# Mutating a minibinder against a Sphingomonas ASCH domain-containing protein

The target was an ASCH domain-containing protein from Sphingomonas.

Target sequence: MTAHSDRPTFEPPERALMVREPYVSLILTHRKTWELRASATKLRGRIGLIRSGSGLIVGECEIVDVLGPLTLRQLRDTSFISAAERDEIAREDKPPYVARDGQSKTFAWVVDNPIIYDEPIPYRHPSGAIIFVDLTRPGVLCSEASPSAQERQPRLF

Starting minibinder: DKKKELDDIIEYLMDMSEKELDLYGGDALLKEAVYGLGDDEELLNYFAKRYIEMYKEKMGEFSERKRELLIESFKNAVEDFENYEEIMKEIQ

Here is the predicted structure of the unmutated complex.
Amino acid sequence: MTAHSDRPTFEPPERALMVREPYVSLILTHRKTWELRASATKLRGRIGLIRSGSGLIVGECEIVDVLGPLTLRQLRDTSFISAAERDEIAREDKPPYVARDGQSKTFAWVVDNPIIYDEPIPYRHPSGAIIFVDLTRPGVLCSEASPSAQERQPRLF
Amino acid sequence: DKKKELDDIIEYLMDMSEKELDLYGGDALLKEAVYGLGDDEELLNYFAKRYIEMYKEKMGEFSERKRELLIESFKNAVEDFENYEEIMKEIQ
């Protein structure tokens, strides 16, 4: 007679955020908690983290708050972004995202509670997804990674 | 090609569930796409034209709430276009 061996089944998050290296690794190691984006979001709670271009969900975190629009001073003064991001913002002397009239459109999506997956989850990248991938769409979660060319968008971060 | 990427982005947005659209309205996706076009008038005009075309083609399949969300997201994305008033008359 064997002892019970039932294990909890992992449930993937419903959606995942695309983040480029090195920033996805900085979020996953809790060295970066402000993910800078061009708009706010109402989304809160659990999200997966896709290493852009890999076809892999490499971990997860939680969106716990959204701050902004952030001023140049707030961006220069914060310890919640990478040194590379801070240095670039200081060199450009403006927020990463600005409206045509020069007003800041830079928001911090505040992330916390990172979890690094021991086994990254392969997914098929849907055409047109450039920020979030809806993991509940049929065929998106799969057994083979499907890297996305769209991860090559020119951005500071 | 950049026009193909825009078509794919618009189609992805219009295929989003009503729940997902309500949570972030598509604003982040559309604003990121428009930001990536910079001052390229040809691609900006293509984006607006193609969005309107695809919306009109598909709107009969959408709930009233989804139609409202798609219009609101579009309005916010094109708010500072030079031909904003013409664009908004055309999609309504």

Every structure and binding effect here is a model's prediction, and none is an experimental finding.

## D80E

We begin in a binder loop, where D80E was predicted to be binding-neutral. The aspartate had formed a salt bridge with the target's R100. Glutamate, one carbon longer, rested against A99 and R100 without that bridge, which suggests the pairing mattered little. The starting design remained the template.

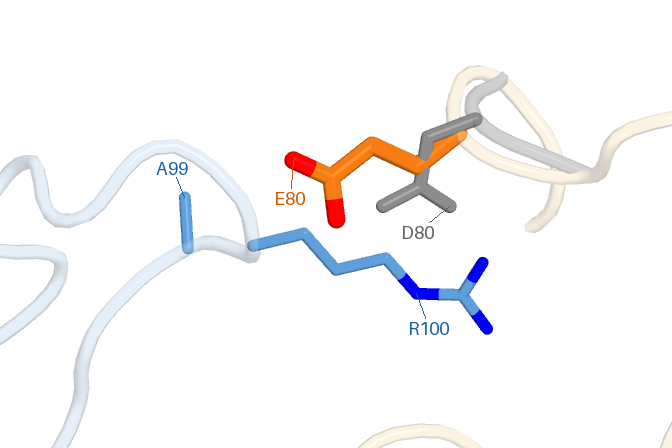
D80E beside target A99 and R100, with the old side chain gray, the new one orange and target residues blue. In every panel, a dashed line is a polar contact in that particular model; the text goes by what most predictions agree on, which may be fewer bonds.

## Y12W

For Y12W, in the binder's first helix, the computed consequence was a large loss. The tyrosine had lain against target P126, G128, A129 and R137, with hydrogen bonds to the D134 backbone and, through its own backbone, to R137. Tryptophan gave no reliable bound arrangement. Perhaps its double ring was too bulky for the site. It was discarded.

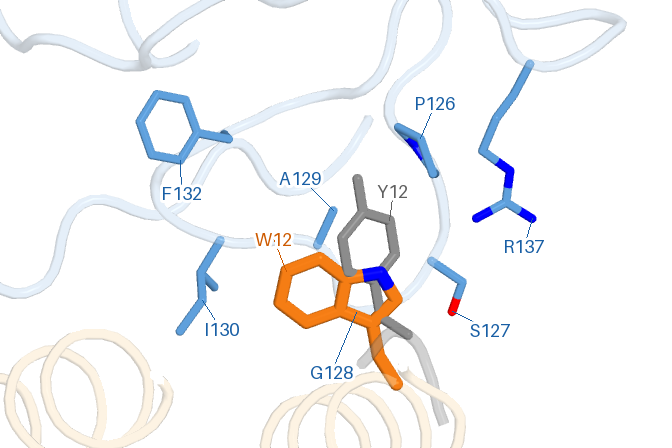
Y12W with target residues P126 to I130, F132 and R137.

## A33V

Set against the template, the A33V variant was a stronger predicted binder. Yet in the third helix, both alanine and valine only grazed target I130, so direct contact does not explain the gain.

Elsewhere, binder L6 met target L156, D8 hydrogen-bonded to target S127, and D22 formed a salt bridge with target K42, while the Y12–D134 and D80–R100 bonds disappeared. The larger side chain may have adjusted how the helices sat. This variant became the template.

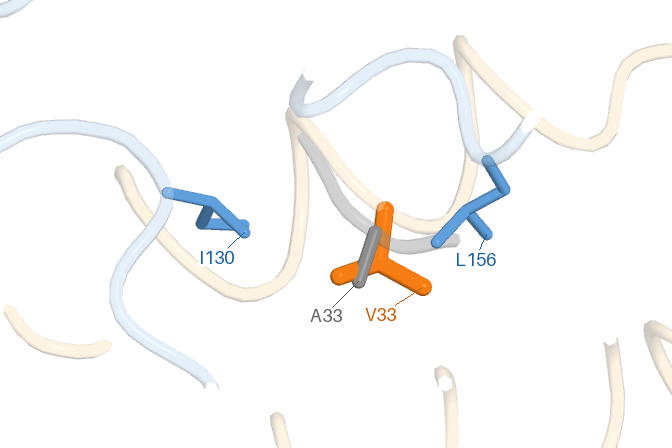
A33V with target I130 and L156.

## Y12F

Y12F was a large loss for predicted binding. In this template, the tyrosine still lay against target P126, G128, A129 and R137, whereas phenylalanine left the complex without a dependable placement. The two differ only by a hydroxyl, so that group seemed to matter, although no steady hydrogen bond was there to explain why. Tyrosine stayed.

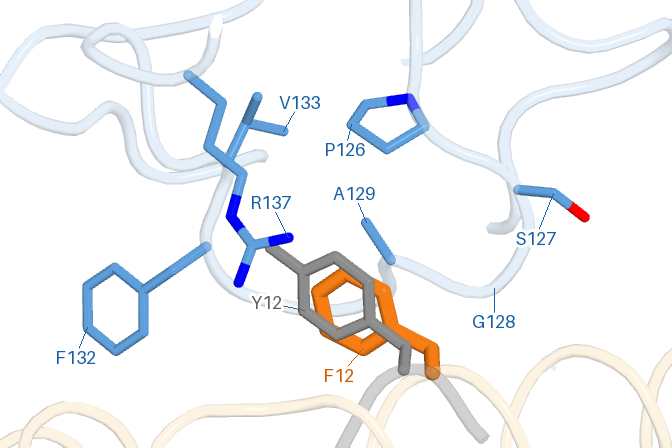
Y12F with target P126 to A129, F132, V133 and R137.

## D15E

The modelled effect of D15E on complex formation was negligible. The aspartate, in the first helix, had hardly reached target R137, and the longer glutamate made a salt bridge with it. Such pairs often contribute little, because both charges are already well satisfied by water. The template was unchanged.

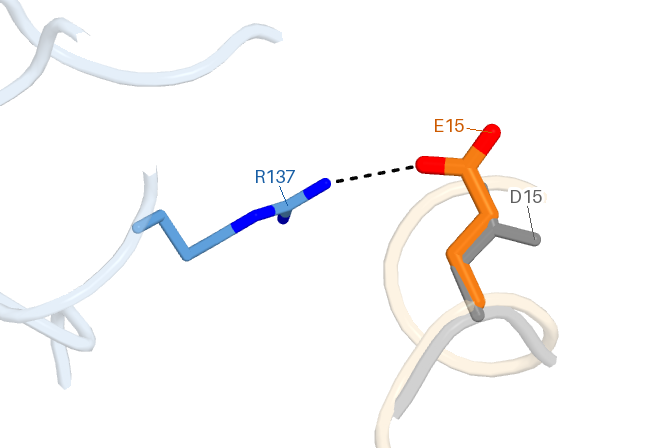
D15E beside target R137.

## Y35F

The Y35F variant was expected to bind more strongly than the template. Here in the third helix, tyrosine had touched target A38 and Y97 and hydrogen-bonded to the V98 backbone. Phenylalanine gave up that bond but lay against A38, Y97, V98 and K105. A plain ring plausibly settled better among these largely nonpolar groups.

Binder Y12 also regained its bond to target D134, and binder A28 engaged target S39 and W109. Y35F was carried forward with A33V.

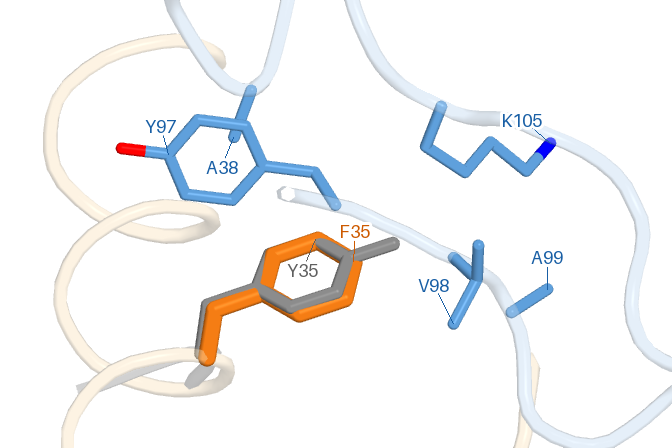
Y35F with target A38, Y97, V98, A99 and K105.

## V78I

V78I was neutral for predicted binding. Neither side chain, in the binder's fifth helix, kept any lasting contact with the target, so the extra carbon presumably had nothing to offer the interface. Valine was retained.

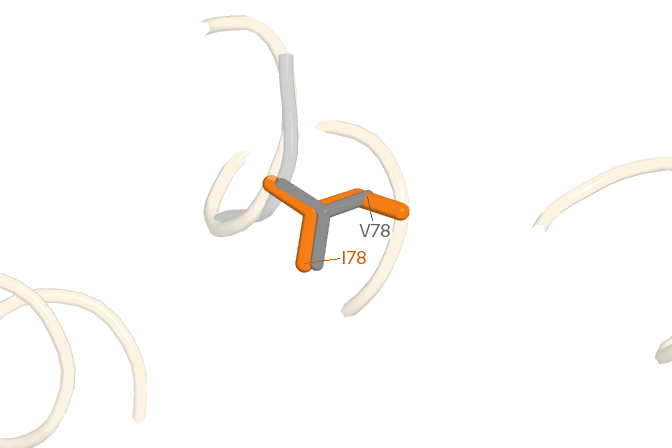
V78I, with no target residue near enough to be drawn.

## A28E

For A28E, the computed consequence was a gain. The alanine, in the third helix, had touched target W109 and bonded to S39 through its backbone. Glutamate kept the W109 contact and reached T41, resting against it and forming a hydrogen bond. That would suit a side chain with a carbon stem and a polar tip.

Binder K31 also met target S39, while a backbone hydrogen bond between binder L23 and target K42 was lost. The template now carried A33V+Y35F+A28E.

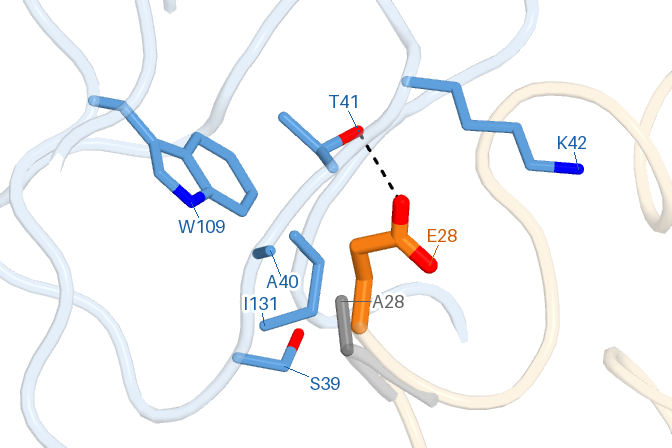
A28E with target S39 to K42, W109 and I131.

## E28I

Compared with that template, the E28I variant was a weaker predicted binder. Isoleucine touched target R37, S39, W109 and I131, but could not replace glutamate's hydrogen bond to T41. Binder K31 also left target S39, and binder E32 lost its hydrogen bond and contact with target Y97. New nonpolar contact apparently did not make up for these losses, and glutamate stayed.

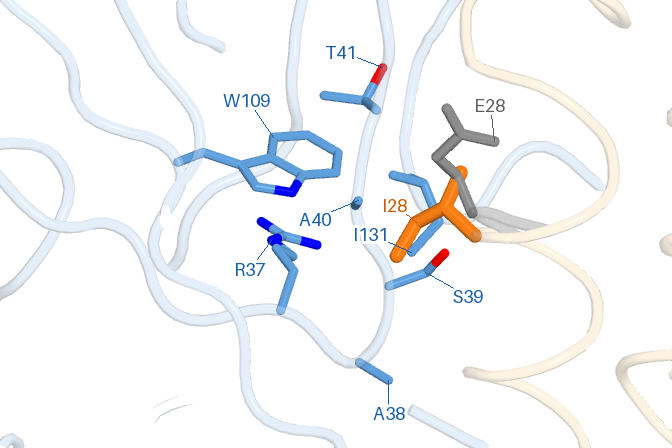
E28I with target R37 to T41, W109 and I131.

## I9Q

I9Q was a large loss for modelled binding. Glutamine, in the first helix, touched the same target residues as isoleucine, G128 and I130. The likely difference was chemical, since an amide is a poor partner for a nonpolar patch.

Binder E32 also lost target Y97, and F35 lost K105. Added contacts from binder L29, V33 and D80 did not rescue the variant, and it was dropped.

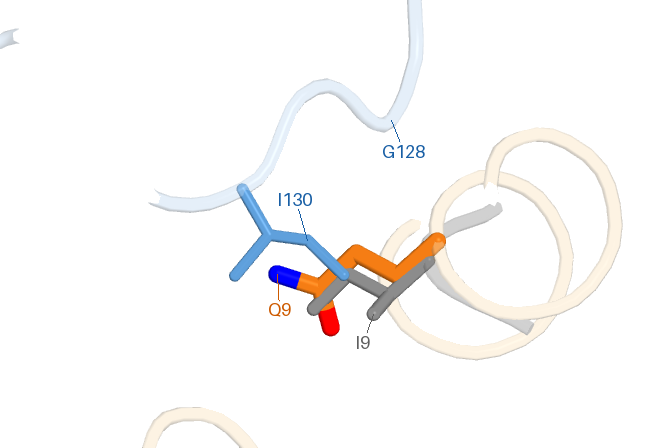
I9Q beside target G128 and I130.

## D80Y

D80Y made no appreciable difference to predicted complex formation. By now, the aspartate merely rested against target R100. Tyrosine spread across A99, R100, D101 and K105 and hydrogen-bonded to D101. As with glutamate earlier, the outcome suggested a tolerant position, where a broader footprint brought no advantage. The template stood.

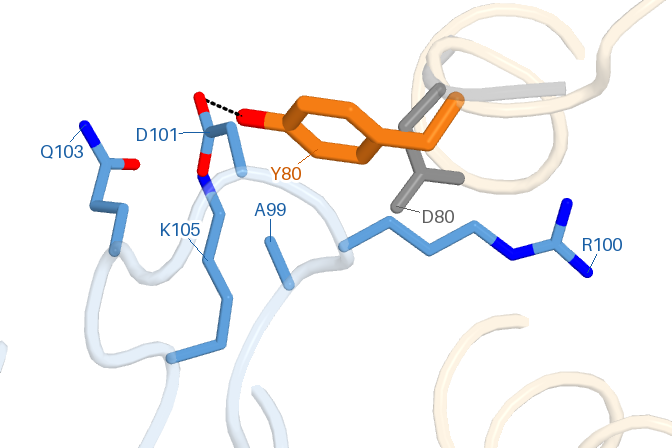
D80Y with target A99, R100, D101, Q103 and K105.

## Y12F on the A33V+Y35F+A28E template

In this background, the Y12F variant was computed to be a weaker binder than the template, though the drop was less severe than before. Phenylalanine kept target G128 and A129 but lost P126 and R137.

Binder E28 swapped target T41 for a salt bridge with R37, K31 left target S39, and L23 regained its backbone bond to target K42. The hydroxyl may therefore help seat both the ring and the wider interface. Tyrosine was kept.

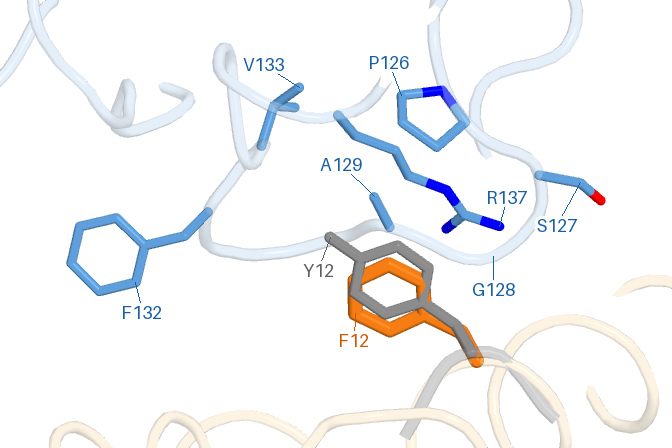
Y12F with target P126 to A129, F132, V133 and R137.

## E82W

E82W was predicted to be binding-neutral. Neither glutamate nor tryptophan at this loop position engaged the target consistently. Binder E28 gained a backbone bond to target S39, and E41 lost its salt bridge with target R100, with no evident net effect. The mutation was not adopted.

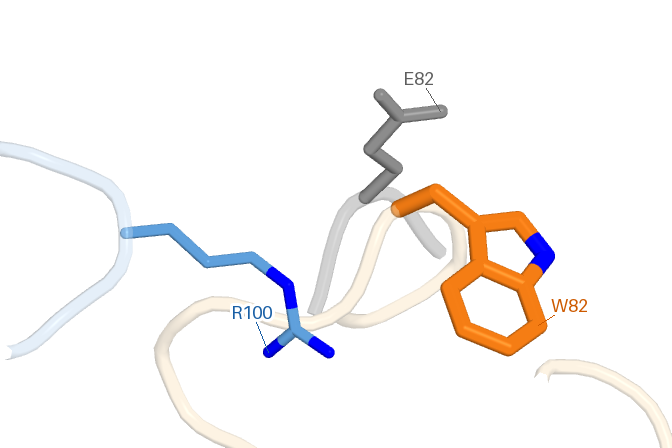
E82W with target R100.

## E28L

The modelled consequence of E28L was a large loss. Leucine lay against target S39, W109 and I131, without glutamate's bond to T41. As with isoleucine, binder E32 parted from target Y97, and a new hydrogen bond from binder Y24 to target R15 did not compensate.

Both results suggest that a bulky, purely nonpolar side chain fits poorly here, although the contacts do not show why leucine fared worse. Glutamate remained.

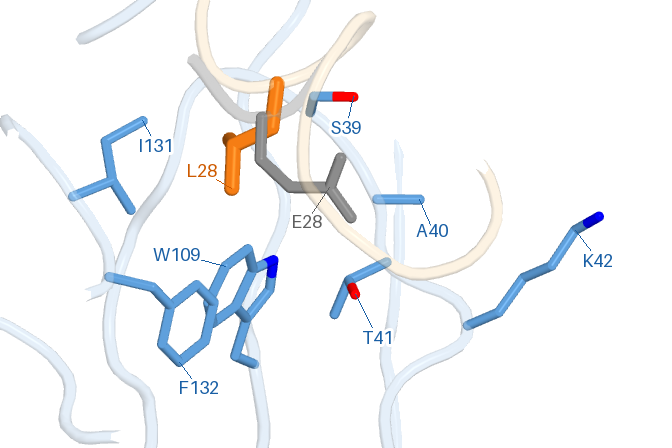
E28L with target S39 to K42, W109, I131 and F132.

## Y24D

The Y24D variant was expected to bind about as well as the template. In this binder loop, tyrosine had covered target R15, L43 and F132. Aspartate kept only F132 but hydrogen-bonded to T41, while binder E28 shifted from T41 to target R37 and A38, and K31 left S39. Having one acid take over T41 from another may have softened the loss of the ring. The template was retained.

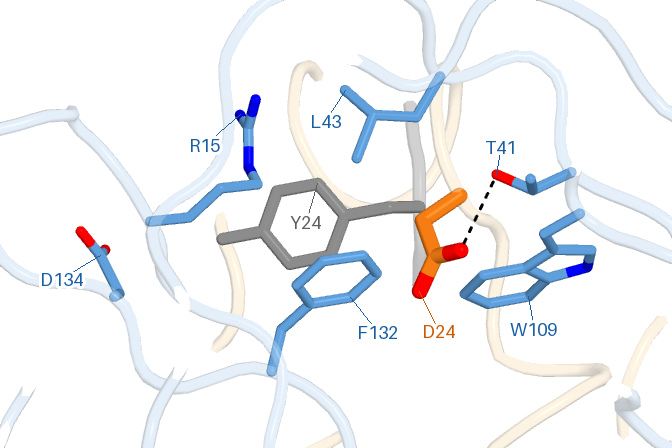
Y24D with target R15, T41, L43, W109, F132 and D134.

## The resulting design: A33V+Y35F+A28E

The best design overall carried these three mutations, all in the third helix. Its predicted binding was far better than that of the starting design, and its interface was modelled with confidence.

Final sequence: DKKKELDDIIEYLMDMSEKELDLYGGDELLKEVVFGLGDDEELLNYFAKRYIEMYKEKMGEFSERKRELLIESFKNAVEDFENYEEIMKEIQ

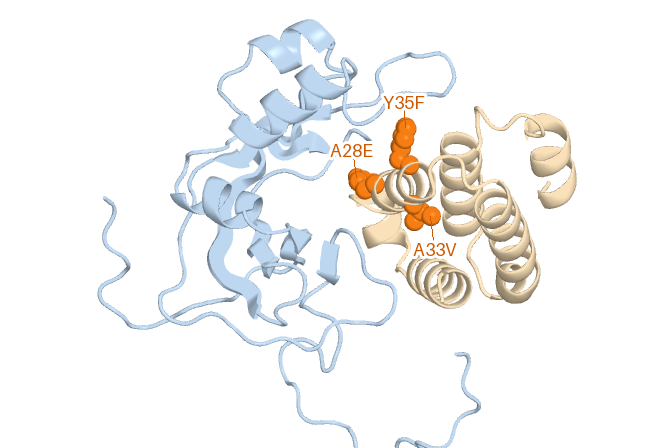
The whole final complex, with the target pale blue, the binder pale orange and the side chains that differ from the start as orange spheres.

## What this target wants

So what did the predictions favor? Along the target's P126 to I130 loop, they favored nonpolar isoleucine at binder position 9 and tyrosine at 12. On the third helix, they favored glutamate at 28, reaching target T41 and W109, and phenylalanine at 35, beside target Y97 and V98. Valine at 33 helped, probably indirectly.

The bond from binder E32 to target Y97 looked worth preserving, since it vanished in several variants with weaker predicted binding, though E32 itself was never mutated. The substitutions tried at binder positions 15, 24, 78, 80 and 82 made little difference, even when they added a salt bridge or widened the contact.

The predictions argued against glutamine at binder position 9, phenylalanine or tryptophan at 12, and isoleucine or leucine at 28. They also favored judging each hydroxyl by its surroundings, since removing it helped at 35 and hurt at 12.